# Editing a minibinder against a DUF4362 protein

The target was a DUF4362 domain-containing protein from Bacillales.

Target sequence: MKRILFGIILSFFIIAGCQSNDSATQSNDNAIAEVVNKHDDIQNLEALNTFMKRAKINKDDVVNYIEYGVEGQRGVMTLTSKKNNIHVSSSVDEKFVEKYSCEDIAMETENGADNYVLKQCTGDFKGTRDLSFLTVSK

Starting binder: SALMQKMQREGRLHGLEIKLMMNQVEELLEEGKNVKELKKLKRRLKKIQASLEKLSANAKKMKDKKLLKEYEEQKKKAKEVEKKIEAN

In silico complex, binder last:
């Protein structure tokens, strides 16, 4: 019997852009933008808003949404805009959990809060559902 | 509220952990070990998952202390299942 013995790693992502100033830069367009929700301290939220705008005009794009639990669990949602759909892959502590596809992604404001919602998702679960994954209070 | 956002994030991450455990049980079932016990564990994981979905759907209607208590109860149940998976 094999047991998975993998500890939670606190990660600090170094954006490759920090190293490109001395080299002939590739413009760092190979780096996937990361939106990091560290216990309601959300870094780089504009990258998610940019992803949503590009998805709405049917441009290919990718963004990582990263969030942390109180026990240090690291959740990653990779959102890929391609062929008029949003493709989602989720992992916890670098272990694949699930993937699914959605028709759209939207930000919906209600009662002073912005809700980021994946719309009309289908996958291994029953039926079609909307999946809220981030709420930002104003 | 800040507590609601924290609980939604914790519920989402815990839900992913439950799905990961179900994947582990499926792998062990494919190996053919302890099929009867593993099917029981899979059923328990499905019940925990359903409970977390109900808590998420009803979170806005619940008092904060009750929501935290129910969440911690599901977390305890999940840890008990995890220990049994590791014993197989």
């Amino acid at each position: 019997m094999k047991r998975i013995l993998f500890g939670i790693i606190l990660s600090f992502f170094i954006i490759a852009g920090c190293q490109s100033n001395d080299s002939a830069t590739q413009s760092n367009d190979n780096a996937i933008a990361e939106v990091v929700n560290k216990h309601d301290d959300i870094q780089n939220l504009e990258a998610l808003n940019t992803f949503m705008k590009r998805a709405k005009i049917n441009k290919d794009d990718v963004v990582n949404y990263i969030e942390y639990g109180v026990e240090g669990q690291r959740g990653v949602m990779t959102l890929t805009s391609k062929k008029n759909n949003i493709h989602v892959s989720s992992s916890v502590d670098e272990k694949f959990v699930e993937k699914y596809s959605c028709e759209d992604i939207a930000m919906e404001t209600e009662n002073g809060a912005d809700n980021y919602v994946l719309k009309q998702c289908t996958g291994d679960f029953k039926g079609t559902r909307d999946l809220s994954f981030l709420t930002v209070s104003k | 509220s800040a507590l609601m956002q924290k609980m939604q994030r914790e519920g989402r991450l815990h839900g992913l952990e439950i799905k990961l455990m179900m994947n582990q049980v499926e792998e062990l079932l494919e190996e053919g070990k302890n099929v009867k016990e593993l099917k029981k564990l899979k059923r328990r994981l499905k019940k925990i998952q359903a409970s977390l979905e109900k808590l998420s759907a009803n979170a806005k209607k619940m008092k904060d202390k009750k929501l935290l208590k129910e969440y911690e109860e599901q977390k305890k149940k999940a840890k008990e299942v995890e220990k049994k998976i590791e014993a197989n």

All structures and outcomes here were computed, not measured.

## The middle of helix 1

The first mutant carried phenylalanine in place of His14, glutamine in place of Glu17 and, in helix 2, leucine in place of Asn58. Only Glu17 had reached the target, grazing its Gln73 and Val92. Predicted binding was improved, and this became the baseline. Gln17 packed against target Val92, while Phe14 brushed target Glu71 and Gln73. Removing a negative charge near an acidic surface may have helped, though no edit was tested alone.

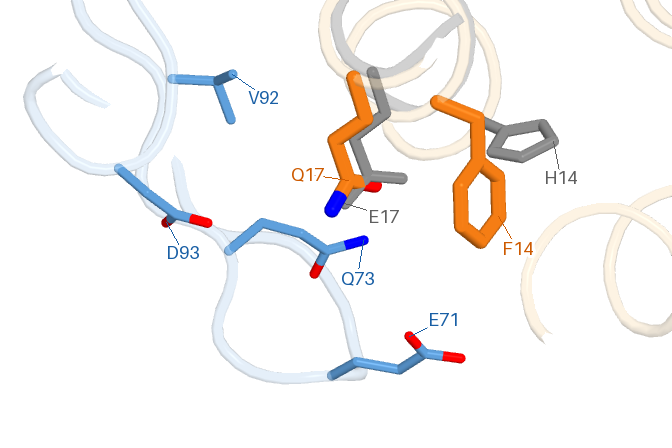
Gln17 and Phe14 (orange) replacing glutamate and histidine (gray), with target Glu71, Gln73, Val92 and Asp93 (blue). Each close-up shows one of several predicted models, with close polar atoms joined by dashes; the discussion ignores those that don't recur across predictions.

Next came lysine in place of Gln17, the partner of target Val92, with arginine in place of Glu72 and isoleucine in place of Val81, both noncontacting helix 3 positions. The mutant scored below the baseline. Lys17 found no lasting partner, suggesting that a neutral amide better suited the nonpolar valine.

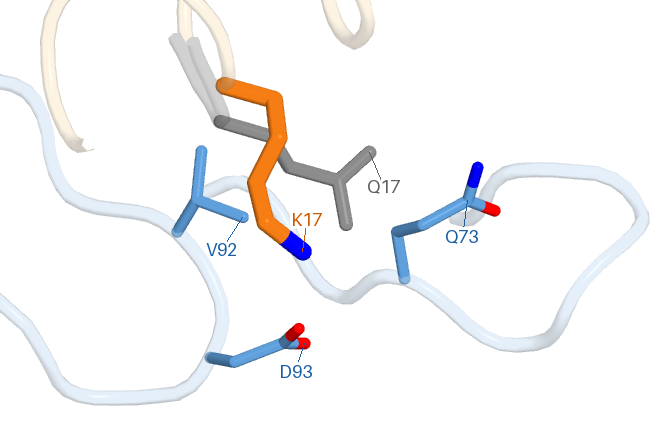
Lysine in place of Gln17, with target Gln73, Val92 and Asp93.

## Helix 1 along the target's strands

Histidine in place of Gln5 accompanied glycine in place of Lys19 and isoleucine in place of Leu20. Gln5 had hydrogen-bonded to target Ser137, Lys19 had formed a salt bridge with target Glu98, and Leu20 had rested against target Lys95. Predicted affinity decreased sharply. No reliable pose emerged, but glycine cannot form that bridge and may also have loosened the helix.

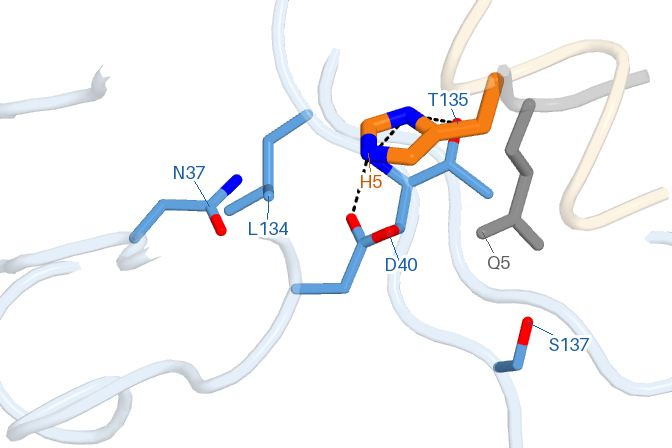
Histidine in place of Gln5, with target Asp40, Thr135 and Ser137.

Another mutant had lysine in place of Arg12, isoleucine in place of Lys19 and aspartate in place of Gln24. On the target, Arg12 had engaged Glu67 and Phe133, Lys19 had paired with Glu98, and Gln24 had grazed Lys95. It scored far below the baseline, and its placement was uncertain. Isoleucine lacks the charge, and lysine may not reproduce arginine's simultaneous salt bridge and backbone hydrogen bond.

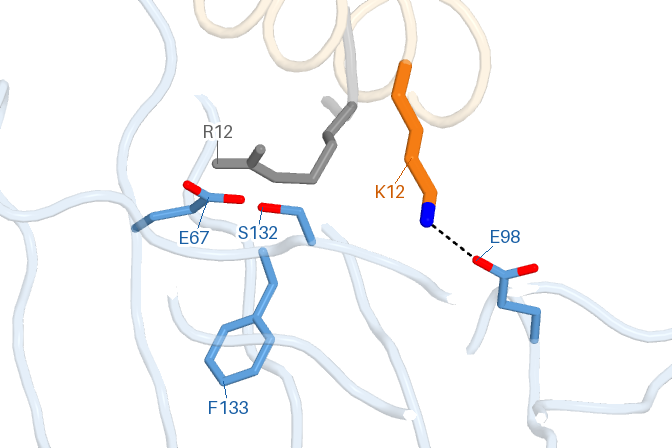
Lysine in place of Arg12, with target Glu67 and Phe133.

Tyrosine in place of Gln5, threonine in place of Leu13 and tryptophan in place of Leu20 altered the partners of target Ser137, Tyr68 and Lys95, respectively. Predicted binding was greatly reduced. Without a trustworthy pose, crowding by the aromatic rings remained only a possibility.

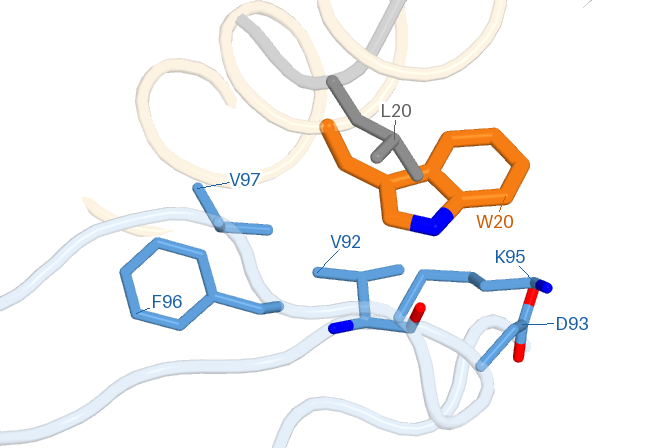
Tryptophan in place of Leu20, with target Val92, Lys95 and Val97.

Phenylalanine in place of Gln17, asparagine in place of Lys19 and valine in place of Asn23 changed residues lying against target Val92, Val97 and Glu98. The mutant underperformed badly in silico. No dependable contacts explained this, although it shared the loss of positive charge with the earlier Lys19 mutants.

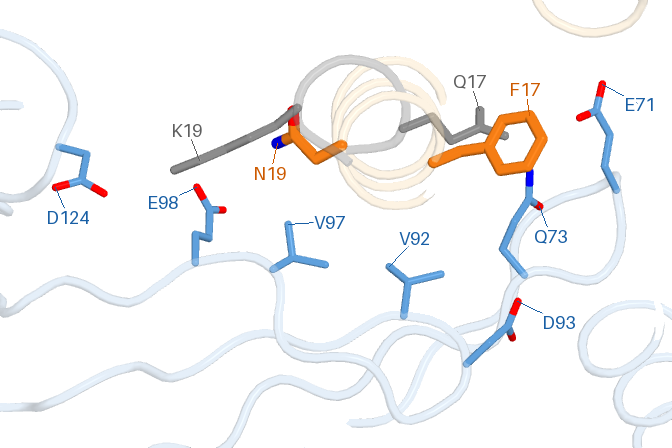
Asparagine in place of Lys19 and phenylalanine in place of Gln17, with target Val92, Val97 and Glu98.

Tyrosine in place of Ala2 came with methionine in place of Arg9 and proline in place of Leu16. Ala2 had grazed target Asp40, Arg9 had formed a salt bridge with it, and Leu16 had covered target Ser90, Val92, Val97 and Glu98. The edits were predicted to destabilize the complex severely. The binder shifted: Met9 met only target His39, Pro16 kept only target Val97, and binder Glu10 left target Gly69 and Val70. Both the lost charge and proline's disruption of helical hydrogen bonding probably contributed.

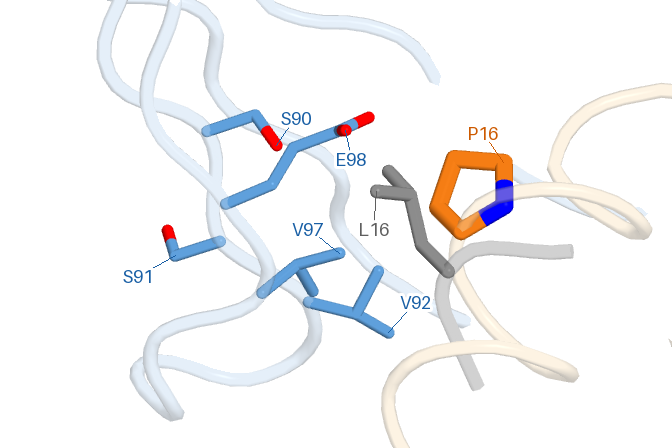
Proline in place of Leu16, with target Ser90, Val92, Val97 and Glu98.

## The target's loops and the periphery

Methionine in place of Lys6 changed a single helix 1 residue that lay against target Val70. Predicted affinity increased, and the edit joined the baseline. Met6 kept that contact, plausibly giving valine a better, uncharged partner. Nearby, binder Gln5 and Arg9 gained packing against target Asp40 and His39, respectively, and Glu10 hydrogen-bonded to target Gln73.

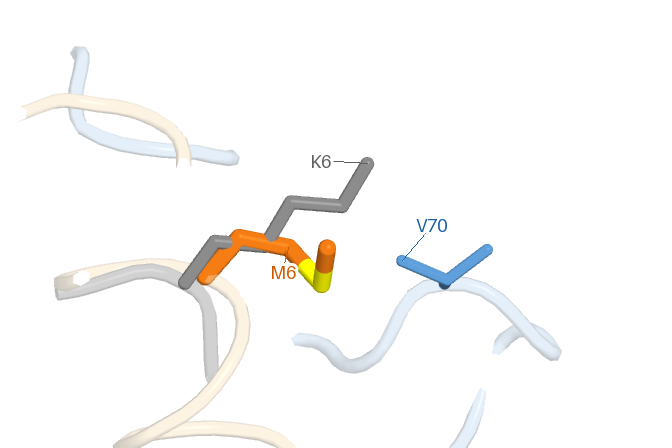
Methionine in place of Lys6, with target Val70.

Alanine in place of Lys76 shortened a helix 3 side chain with no lasting target contact. Predicted binding was essentially unchanged, and the baseline stood. Ala76 likewise stayed clear of the target.

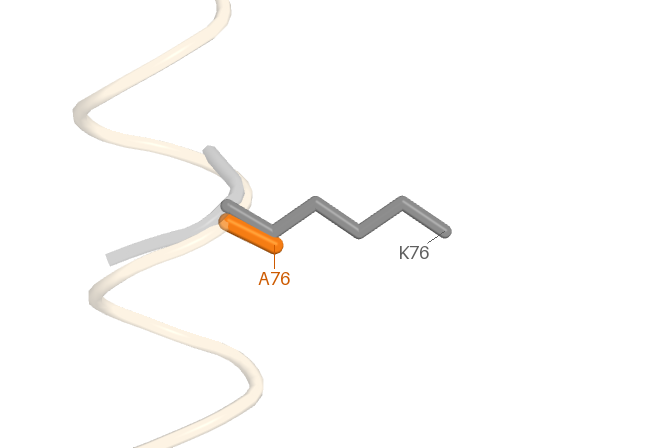
Alanine in place of Lys76, with no target residue near enough to draw.

Threonine in place of Gln5 and phenylalanine in place of Met6 were combined with histidine in place of Ser51, in helix 2. On the target, Gln5 had contacted Asp40, Thr135 and Ser137, Met6 had touched Val70, and Ser51 had skimmed Glu71. This mutant scored below the baseline. Phe6 retained its contact and His51 hydrogen-bonded to target Glu71, but the shorter Thr5 lost the bond to target Ser137, perhaps outweighing that gain.

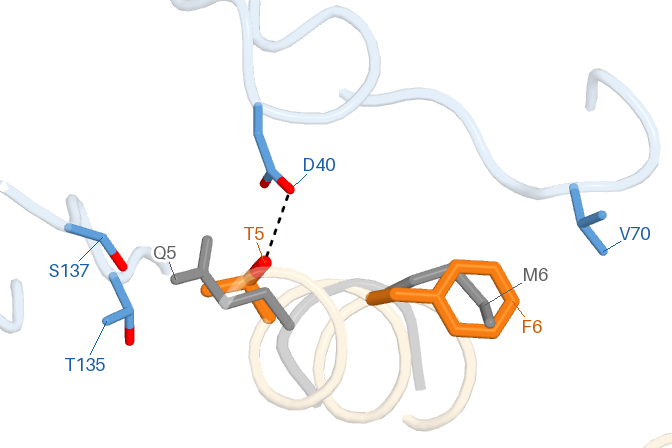
Threonine in place of Gln5 and phenylalanine in place of Met6, with target Asp40, Val70, Thr135 and Ser137.

Asparagine in place of Gln8, which had grazed target Thr135, accompanied glutamate in place of Arg9 and aspartate in place of Arg12. The arginines had paired with target Asp40 and Glu67. Predicted affinity decreased steeply. The binder could not be placed reliably, probably because acids now faced acids.

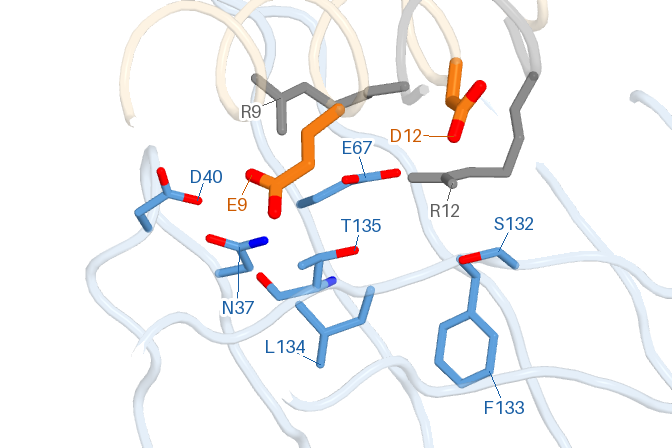
Glutamate in place of Arg9 and aspartate in place of Arg12, with target Asp40 and Glu67.

## The leucine stripe of helix 1

Threonine in place of Leu13 and tryptophan in place of Leu20 returned, now with arginine in place of Ser51, beside target Glu71. In this baseline Leu13 touched target Tyr68, and Leu20 nestled among target Val92, Lys95 and Val97. Predicted binding was strongly reduced. Thr13 met target Gly69 and Gln73 instead, Trp20 lost both valines, and Arg51 had no stable partner. Poorer hydrophobic packing was a likely cause.

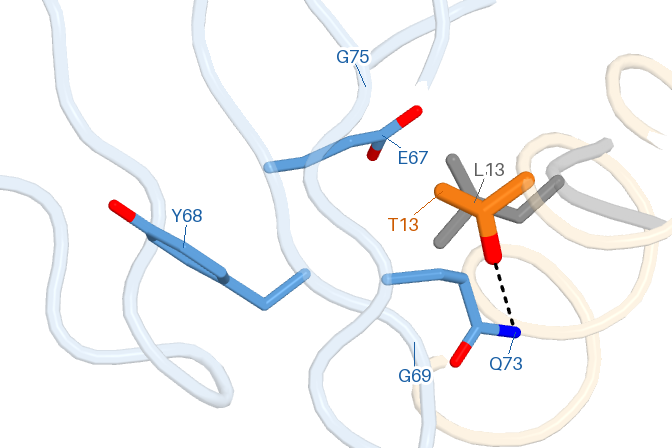
Threonine in place of Leu13, with target Tyr68, Gly69 and Gln73.

Aspartate in place of Gln5, leucine in place of Phe14 and valine in place of Leu20 followed. Gln5 had bonded to target Ser137, Phe14 had brushed target Glu71 and Gln73, and Leu20 had reached target Val92, Lys95 and Val97. The mutant underperformed in silico. Asp5 sat near target Asp40, presumably repelling it, while the shorter Val20 reached only target Lys95.

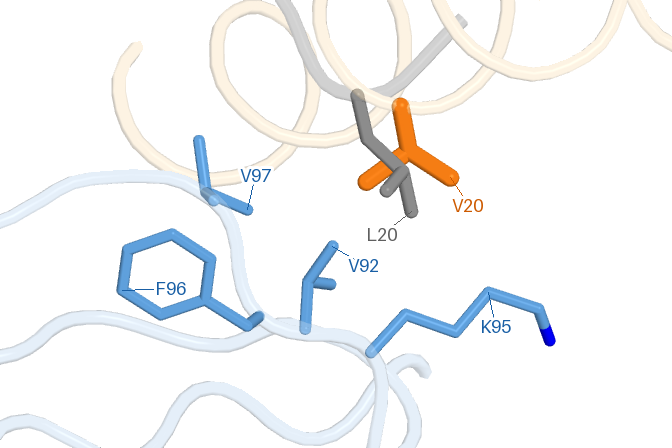
Valine in place of Leu20, with target Val92, Lys95 and Val97.

Methionine in place of Glu10, which had hydrogen-bonded to target Gln73 and the Val70 backbone, came with glutamine in place of Leu13 and lysine in place of Leu20, both packing residues. The mutant scored far below the baseline and gave no credible pose. Plausibly, it had put nonpolar atoms where hydrogen bonds were needed, and polar groups against hydrophobic surface.

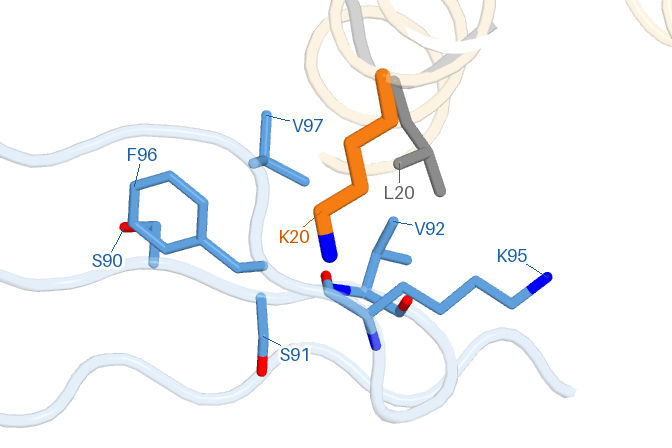
Lysine in place of Leu20, overlaid on the baseline pose, with target Val92, Lys95 and Val97.

Glycine in place of Gln8, aspartate in place of Glu10 and phenylalanine in place of Leu16 altered neighbors of the target's Thr135, Val70 loop and Val92–Val97 patch, respectively. Predicted affinity decreased greatly. Asp10 kept the backbone bond but lost target Gly69 and Gln73, and Phe16 lost target Glu98. These modest losses did not fully explain the drop; glycine may also have weakened the helix.

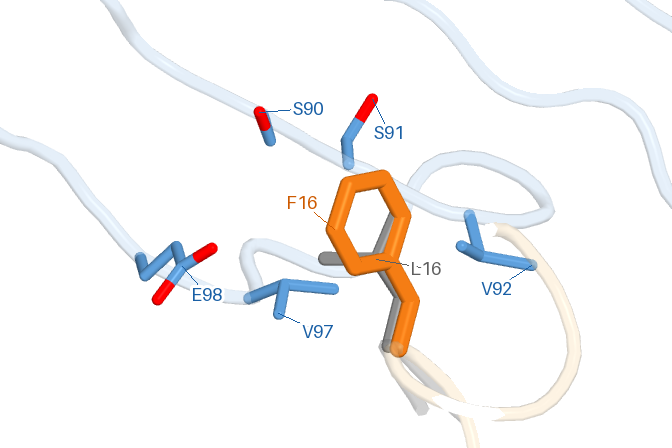
Phenylalanine in place of Leu16, with target Ser90, Val92, Val97 and Glu98.

## The rim of the interface

Lysine in place of Ala2, which had grazed target Asp40, accompanied alanine in place of Met21 and of Lys76, neither a steady contact. The edits were predicted to stabilize the complex and were kept. Lys2 still only grazed Asp40, but binder Gln17 and Ser51 gained hydrogen bonds to target Asp93 and Glu71, respectively. Since Ala76 alone had been neutral, long-range attraction by Lys2 or an indirect effect of Ala21 seemed likelier causes.

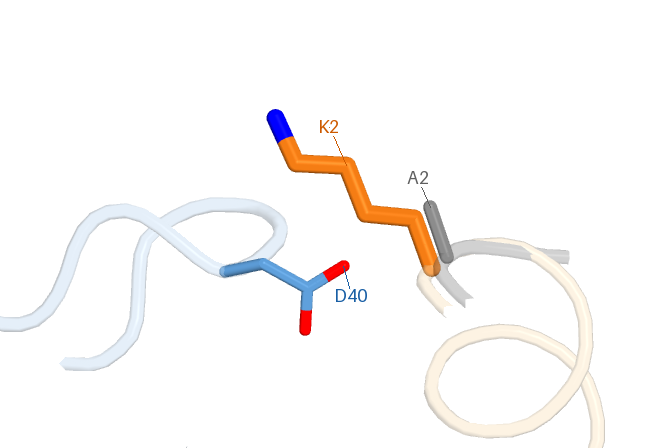
Lysine in place of Ala2, with target Asp40.

## The whole interface

That mutant was the best overall, scoring far above the start with a confidently predicted interface. It carried the new residues Lys2, Met6, Phe14, Gln17, Ala21, Leu58 and Ala76.

Final binder: SKLMQMMQREGRLFGLQIKLAMNQVEELLEEGKNVKELKKLKRRLKKIQASLEKLSALAKKMKDKKLLKEYEEQKAKAKEVEKKIEAN

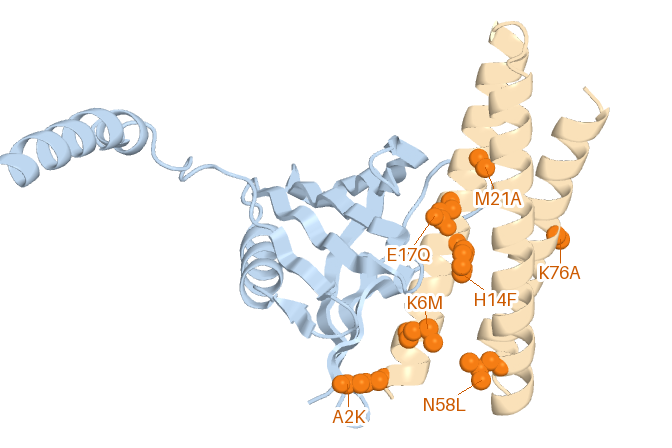
The final complex, with the target pale blue, the binder pale orange and the changed side chains as orange spheres.

The predictions favored an interface carried by helix 1, with binder Arg9, Arg12 and Lys19 answering target Asp40, Glu67 and Glu98. Leucines at binder positions 13, 16 and 20 suited target Tyr68, Val92 and Val97. Methionine at position 6, the only gain traced to a single edit, suited target Val70. Long polar side chains at positions 5, 10 and 17 supplied hydrogen bonds.

Although inferred from combined edits, the disfavored choices were consistent: losing the positive charges, placing acids near target Asp40 or Glu67, shortening Gln5 or Glu10, exchanging the leucines for smaller, polar or aromatic residues, and putting glycine or proline into the binding helix.